# Designing a minibinder against a TonB-dependent receptor

The target is a TonB-dependent receptor from Novimethylophilus kurashikiensis, possibly just one domain of it.

Target sequence: MLEKAIMSELRNVRKTTFANLVLQFPQSDPDEVQRLLARLILNQDVHSDIHLTSFSMVTEVSAYHEFPPNSS

Starting binder sequence: SEKRKQVVRFIRWFKRQLKKIDPEEFEKIKDVEEVLKDPEAIEELYEVLAKGRELNGEAVREGDEELAREKLKEFPDSVISVLKKYLKILKALN

Modelled complex:
Amino acid sequence: MLEKAIMSELRNVRKTTFANLVLQFPQSDPDEVQRLLARLILNQDVHSDIHLTSFSMVTEVSAYHEFPPNSS
Amino acid sequence: SEKRKQVVRFIRWFKRQLKKIDPEEFEKIKDVEEVLKDPEAIEELYEVLAKGRELNGEAVREGDEELAREKLKEFPDSVISVLKKYLKILKALN
Repeated sequence: MLEKAIMSELRNVRKTTFANLVLQFPQSDPDEVQRLLARLILNQDVHSDIHLTSFSMVTEVSAYHEFPPNSS
Repeated sequence: SEKRKQVVRFIRWFKRQLKKIDPEEFEKIKDVEEVLKDPEAIEELYEVLAKGRELNGEAVREGDEELAREKLKEFPDSVISVLKKYLKILKALN
């Protein structure tokens, strides 16, 4: 459920940050959001511009669908 | 209380993240556990989080990357400001 909600939010926006994602799910434990997001990145459902070992609240993330096109 | 639970979990997570990206600012607010005992502080922090969610959500949904980035910078400062306010009040009471 939370994992699906995270993917739905990421598909709804072009790009966001980890902090914004945590804010969008206030009833969820931020540590759980972080673990699910890390799993999604490892499974290539989510793309991040930086390595997971540098992951922080300012890390940018997007839904992995061959990267957002450079169309806007 | 659900409100308190949301605020406490977020603030503890926020402290850990702040330590990574701004250790000097972290040192100024690391003693916030006494603040989290104050129901008035919980209410004010909850409102900051709710407003941050609303404003950041708008910027992200509009696809305005610059505004979204600005709101991300402003939001941590808003949280820190409230924490410092209540830490100062606690110090004055002691």

Every structure and binding outcome described here comes from computation rather than experiment.

## Trial 1: Arg9→Asp/Leu72→Met

Binder Arg9, in helix 1, hydrogen-bonds to the backbone of target Gln27 and touches target Asp29 and Pro30. Binder Leu72, in helix 5, grazes target Asn20. According to the structural model, Arg9→Asp/Leu72→Met decreases binding. No reliable bound arrangement emerges. Repulsion from target Asp29 is plausible, but neither change is tested alone.

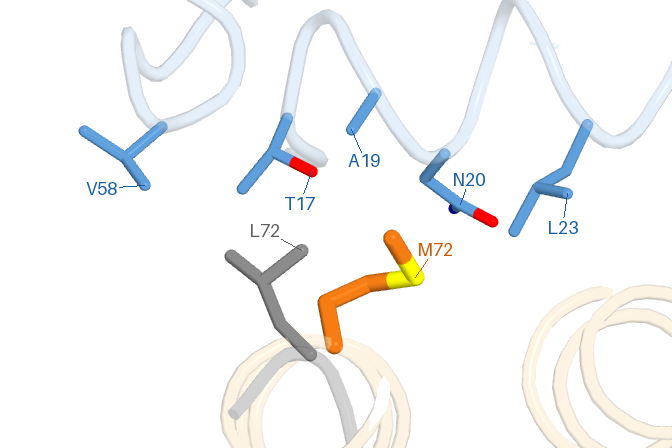
Leu72→Met near target Asn20 and Leu23, with the old side chain gray, the new one orange and target residues blue. In every panel, a dashed line is a polar contact in that particular model; the discussion ignores those that don't recur across predictions.

## Trial 2: Trp13→Ile

Binder Trp13, in helix 1, lies against a hydrophobic patch formed by target Phe18, Ala19, Val22, Pro30 and Met57. Trp13→Ile likely makes a looser binder than the parent sequence, which is still the starting design. The variant cannot be placed confidently, perhaps because isoleucine is too small to span the patch.

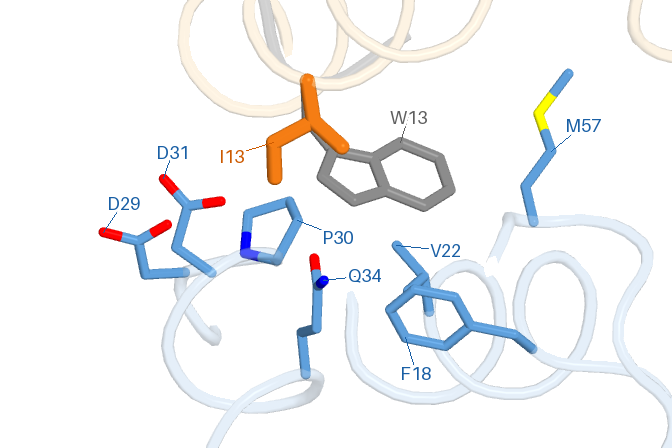
Trp13→Ile, overlaid on the earlier design's pose, near target Phe18, Val22 and Met57.

## Trial 3: Trp13→Val

Trp13→Val replaces the same ring on the same patch. Next to the parent sequence, this variant is predicted to bind worse. Its placement is also uncertain, suggesting that a short, branched side chain cannot substitute for a broad ring. Binder Trp13 stays.

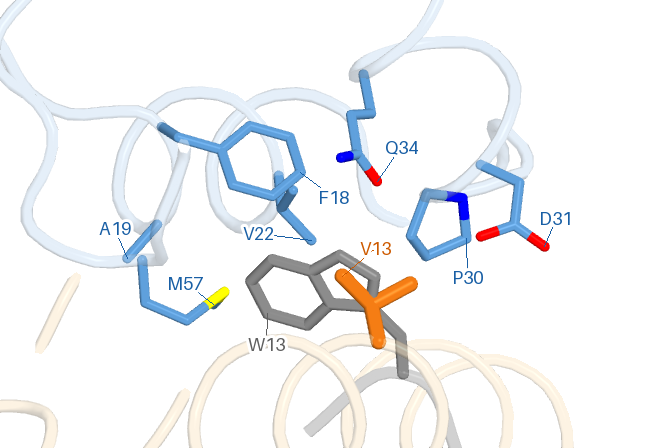
Trp13→Val near target Phe18, Val22, Pro30 and Met57.

## Trial 4: Val60→Tyr/Pro76→Met

Binder Val60, in helix 4, touches target Val13, while binder Pro76, in helix 5, scarcely reaches target Met57. What is modeled here is Val60→Tyr/Pro76→Met, and it appears to enhance binding greatly.

The tyrosine lies along target Lys15, Thr16, Thr17 and Asn20, and the methionine meets target Met57 and Val58, although binder Glu65 stops packing against target Arg14. Both larger side chains probably bury more of the target's loops, so neither gets sole credit. This variant becomes the parent sequence.

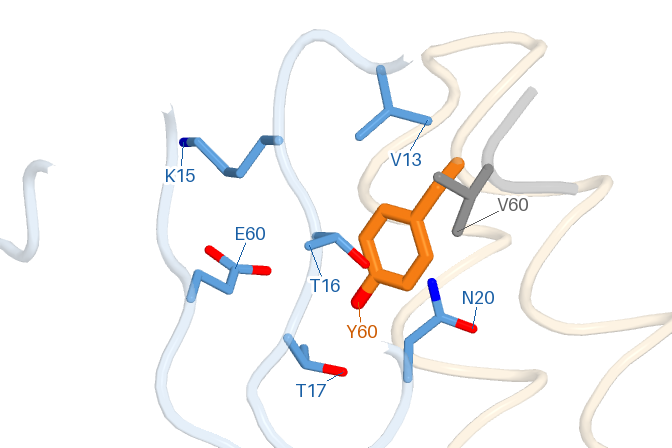
Val60→Tyr near target Val13, Lys15, Thr16, Thr17 and Asn20.

## Trial 5: Gln17→Glu

Binder Gln17, in helix 1, touches target Met57 and hydrogen-bonds to its backbone. The Gln17→Glu variant will presumably bind on par with the parent sequence. Glutamate keeps both contacts, probably through its similar shape, while binder Lys20 loses its hydrogen bond to the backbone of target Phe55. The change is dropped.

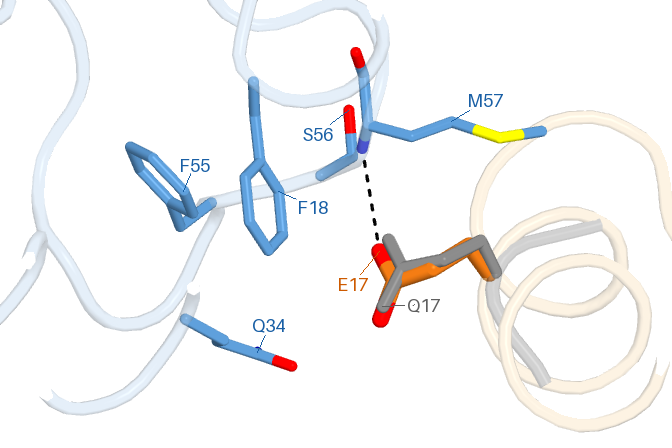
Gln17→Glu near target Phe55, Ser56 and Met57.

## Trial 6: Gln17→Glu/Glu43→Lys

Binder Gln17 contacts target Met57, whereas binder Glu43, in helix 4, has no steady target partner. The predicted change in binding for Gln17→Glu/Glu43→Lys is essentially none. Contacts shift as in the previous trial, and the lysine also finds no partner, which may explain why reversing this charge matters little. Neither change is kept.

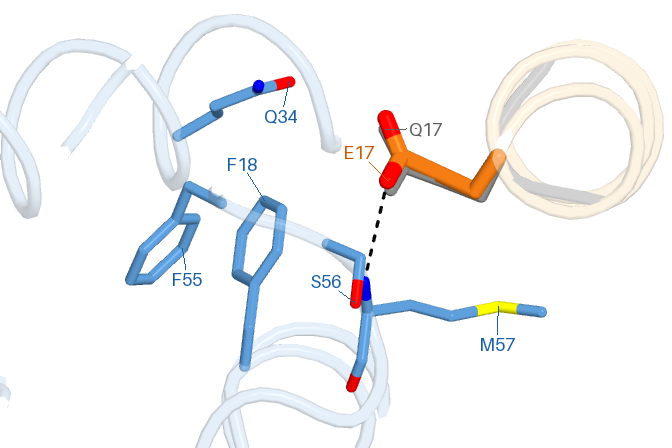
Gln17→Glu near target Phe18, Gln34 and Met57.

## Trial 7: Trp13→Phe/Gln17→Glu

Binder Trp13 covers the hydrophobic patch, sharing target Met57 with binder Gln17. According to the model, Trp13→Phe/Gln17→Glu leaves binding about the same. Phenylalanine retains the patch except target Ala19, the glutamate adds target Ser56, and binder Arg16 gains a hydrogen bond to target Gln34. An aromatic ring seems to supply what isoleucine and valine lack. The parent sequence stands.

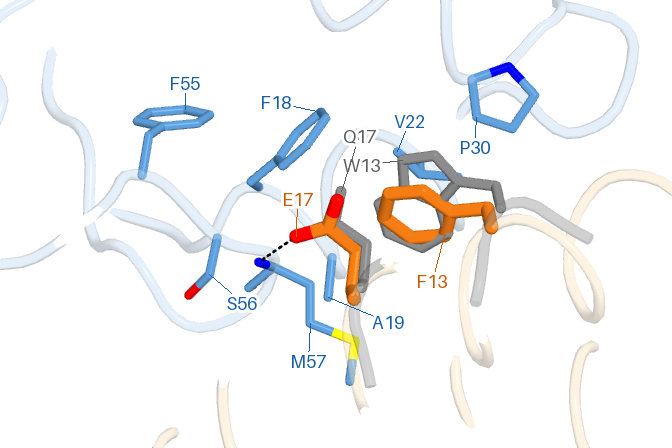
Trp13→Phe/Gln17→Glu near target Phe18, Val22, Pro30 and Met57.

## Trial 8: Phe75→Tyr

Binder Phe75, in helix 5, rests against target Leu23. Phe75→Tyr likely loosens binding and is discarded. Tyrosine keeps that contact, and binder Tyr60 and Arg61 now reach target Val13, so the contacts do not explain the decline.

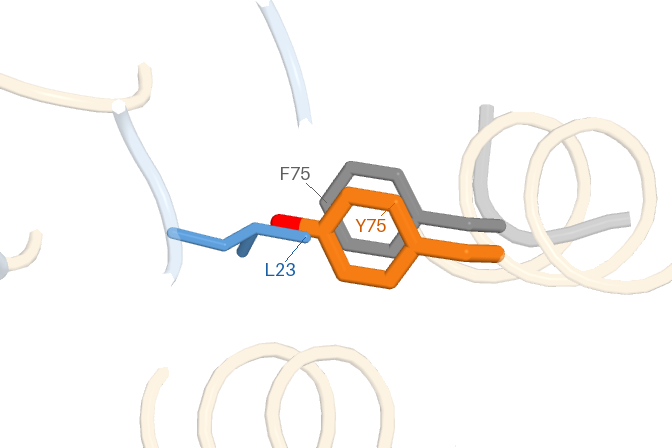
Phe75→Tyr beside target Leu23.

## Trial 9: Phe10→Leu/Lys20→Phe

In helix 1, binder Phe10 touches target Val22 and Leu23, and binder Lys20 hydrogen-bonds to the backbone of target Phe55. Next to the parent sequence, Phe10→Leu/Lys20→Phe is expected to bind about equally well. Leucine keeps only target Val22, while the new phenylalanine trades the hydrogen bond for packing against target Ser54 and Ser56. Gains and losses may cancel, and neither change is kept.

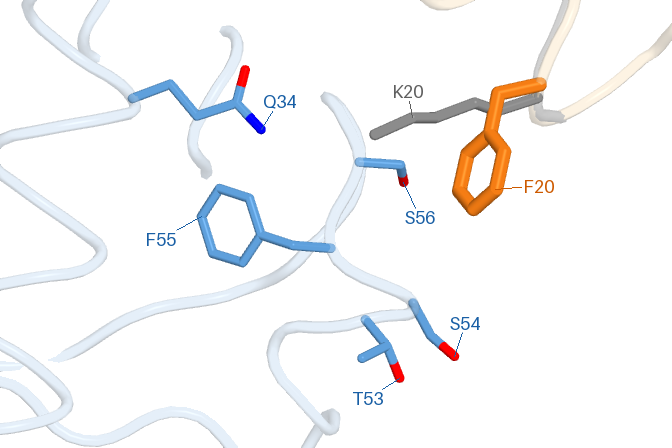
Lys20→Phe near target Ser54, Phe55 and Ser56.

## Trial 10: Trp13→Ile/Arg53→Gln

Binder Trp13 occupies the hydrophobic patch. Binder Arg53, in helix 4, touches target Leu23, Gln24 and Pro26, with a backbone hydrogen bond to that glutamine. When modeled, Trp13→Ile/Arg53→Gln appears to impair binding severely and is rejected. No dependable complex emerges. Isoleucine alone is already unfavorable, and shortening the arginine probably compounds the loss.

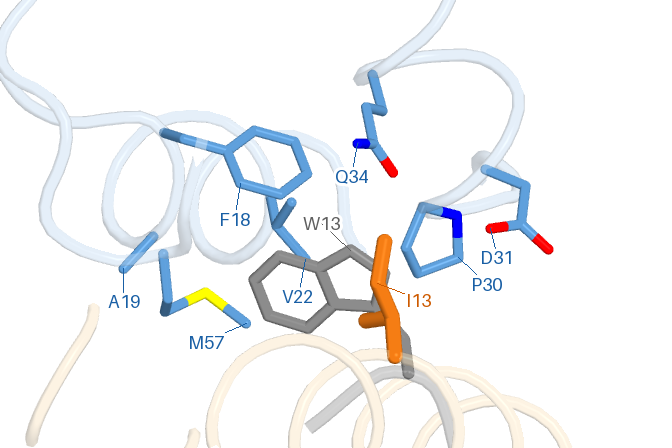
Trp13→Ile near target Phe18, Ala19, Val22 and Pro30.

## Trial 11: Gln6→Lys/Glu65→Tyr

Binder Gln6, in helix 1, touches target Pro26. Binder Glu65, in helix 5, forms a salt bridge with target Lys15 but sits near the like-charged target Glu60. Gln6→Lys/Glu65→Tyr will presumably match the parent sequence in binding.

The new lysine still touches the proline, and the tyrosine meets target Lys15 and hydrogen-bonds to the backbone of target Val13. Binder Arg9 loses its bond to target Gln27. Relief of repulsion may offset the lost salt bridge. Both changes are dropped.

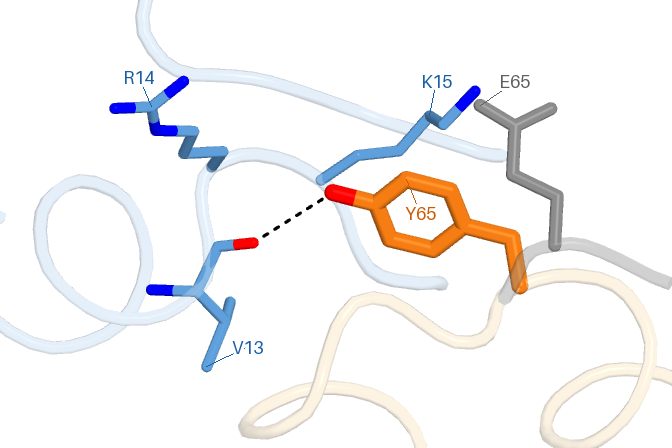
Glu65→Tyr near target Val13, Arg14 and Lys15.

## Trial 12: Asn56→Asp

Binder Asn56, in helix 4, only brushes target Asn20 and Leu23. The computed effect of Asn56→Asp on binding is negligible. Aspartate makes no lasting contact, but there is probably little to lose. The parent sequence is retained.

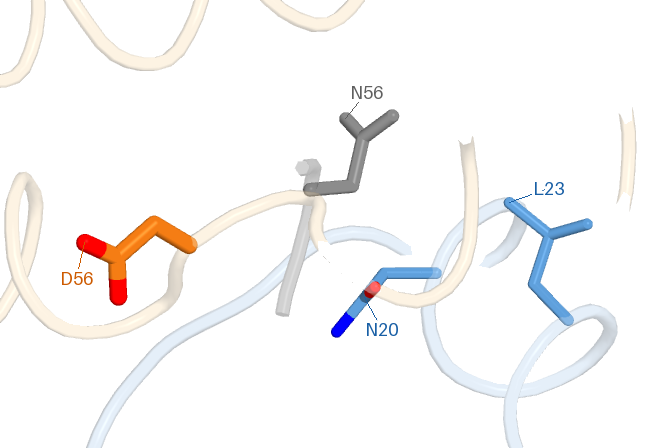
Asn56→Asp near target Asn20 and Leu23.

## Trial 13: Gln17→Ile/Gly52→Trp

Binder Gln17 bonds to the backbone of target Met57, and binder Gly52, in helix 4, grazes target Leu23. According to the model, Gln17→Ile/Gly52→Trp sharply decreases binding, so both changes are discarded. The binder has no convincing placement. Isoleucine's side chain cannot hydrogen-bond and tryptophan may crowd the interface, so either could be responsible.

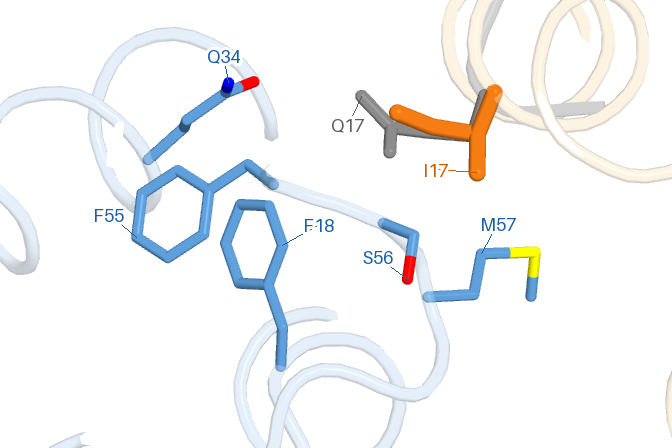
Gln17→Ile near target Phe18, Ser56 and Met57.

## Trial 14: Arg53→Lys/Asn56→Val

Binder Arg53 lies across target Leu23, Gln24 and Pro26, while binder Asn56 hardly reaches target Asn20 and Leu23. Arg53→Lys/Asn56→Val likely makes a tighter binder. Lysine preserves arginine's contacts, and valine settles against both residues that asparagine skims. Binder Arg61 gains target Val13, while binder Leu72 loses target Val58. Closer nonpolar packing may explain the gain, though the changes are not separated. Both enter the parent sequence.

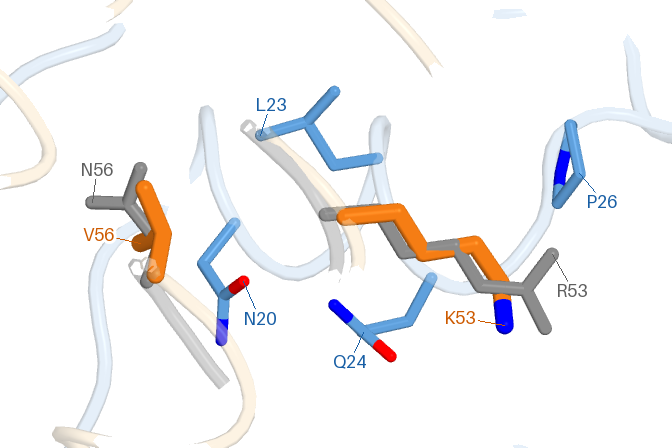
Arg53→Lys/Asn56→Val near target Asn20, Leu23, Gln24 and Pro26.

## Trial 15: Lys20→Arg/Leu49→Met

Binder Lys20 bonds to the backbone of target Phe55, and binder Leu49, in helix 4, lightly touches target Leu23. Next to the parent sequence, Lys20→Arg/Leu49→Met is predicted to bind about equally well. Both replacements preserve these contacts, probably because their chemistry is similar, though binder Val56 loses target Leu23. Neither is adopted.

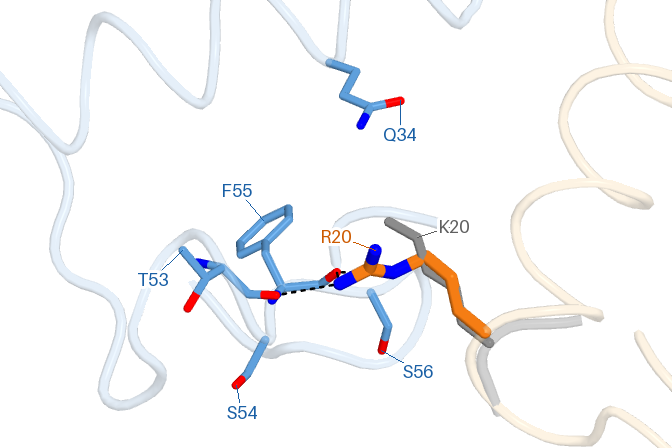
Lys20→Arg near target Ser54, Phe55 and Ser56.

## Trial 16: Ala68→Gly

Binder Ala68, in helix 5, makes no steady target contact. In the model, Ala68→Gly appears to enhance binding. Glycine makes none either, but binder Arg61 leaves target Val13 for a salt bridge with target Glu9 and a hydrogen bond to target Gln24. Binder Glu65 loses its bridge to target Lys15. Removing a methyl group may act indirectly, letting the helices settle differently. The change joins the parent sequence.

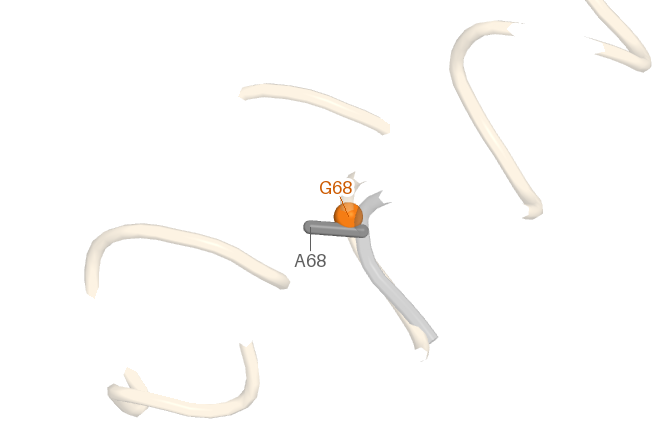
Ala68→Gly, with no target residue close enough to draw.

## Trial 17: Lys53→Arg/Tyr60→Glu

Binder Lys53 touches target Leu23, Gln24 and Pro26, and binder Tyr60 covers target Lys15, Thr16 and Asn20. Lys53→Arg/Tyr60→Glu will presumably bind far more weakly than the parent sequence, which stays.

Arginine keeps lysine's contacts, while the glutamate touches target Val13 and hydrogen-bonds to target Thr16 and Asn20. Losses elsewhere include the bridge from binder Arg61 to target Glu9. Replacing a ring with a charge that is costly to bury is the likelier cause, though it is not tested alone.

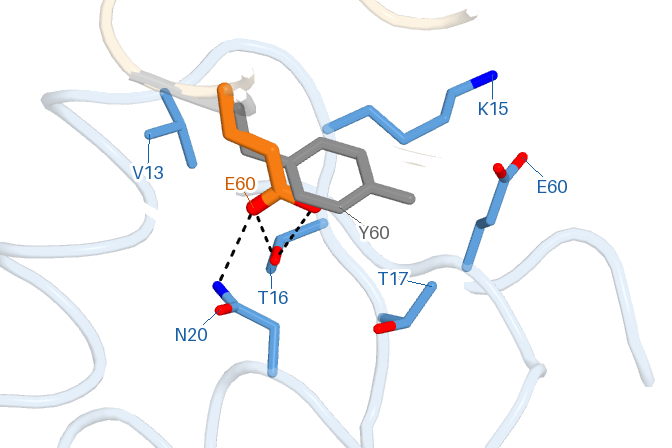
Tyr60→Glu near target Val13, Thr16 and Asn20.

## Trial 18: Tyr60→Phe/Arg61→Lys

Binder Tyr60 rests on target Lys15, Thr16 and Asn20, and its helix 4 neighbor Arg61 engages target Glu9 and Gln24. The predicted change in binding for Tyr60→Phe/Arg61→Lys is essentially none. Phenylalanine keeps the packing and adds target Thr17, while the lysine merely skims target Asn12 and Val13. The ring seems to matter more than its hydroxyl or the neighboring salt bridge. Neither change is kept.

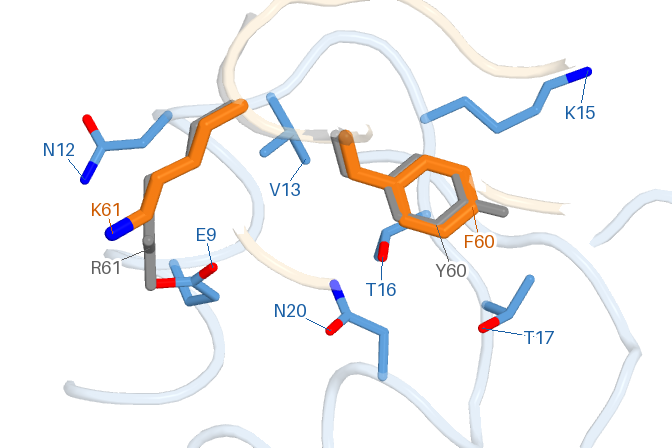
Tyr60→Phe/Arg61→Lys near target Glu9, Lys15, Thr16 and Asn20.

## The resulting design

The best design, from trial 16, carries Arg53→Lys/Asn56→Val/Val60→Tyr/Ala68→Gly/Pro76→Met. It has a confidently modeled interface and is predicted to bind far better than the start.

Final sequence: SEKRKQVVRFIRWFKRQLKKIDPEEFEKIKDVEEVLKDPEAIEELYEVLAKGKELVGEAYREGDEELGREKLKEFMDSVISVLKKYLKILKALN

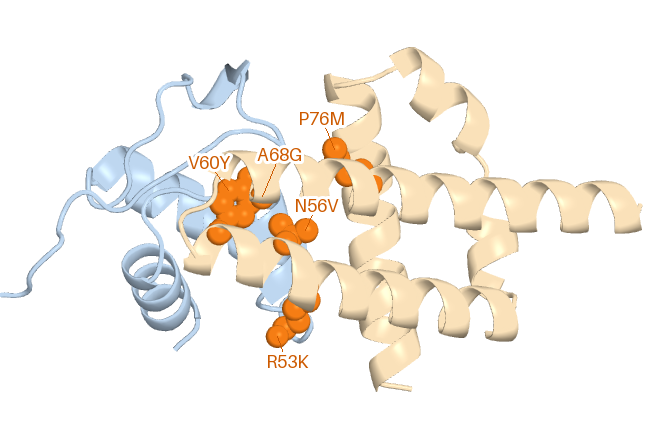
The final complex, with the target pale blue, the binder pale orange and side chains that differ from the start as orange spheres.

## What this target wants from a binder

The predictions favor aromatic rings at binder position 13, over the hydrophobic patch around target Phe18, Val22 and Met57, and at position 60, along target Lys15, Thr16 and Asn20. They also favor binder Met76 against target Met57 and Val58, and binder Lys53 and Val56 around target Leu23, although all three come from paired changes. Binder Gly68 seems to help indirectly, and phenylalanine is preferred to tyrosine at position 75.

Around this packing, binder Arg9, Gln17 and Lys20 hydrogen-bond to the target backbone, with glutamate tolerated at 17 and position 20 fairly permissive. The predictions argue against small branched side chains at binder position 13 and, less certainly because the changes are paired, against acids at 9 or 60 and isoleucine at 17 combined with tryptophan at 52.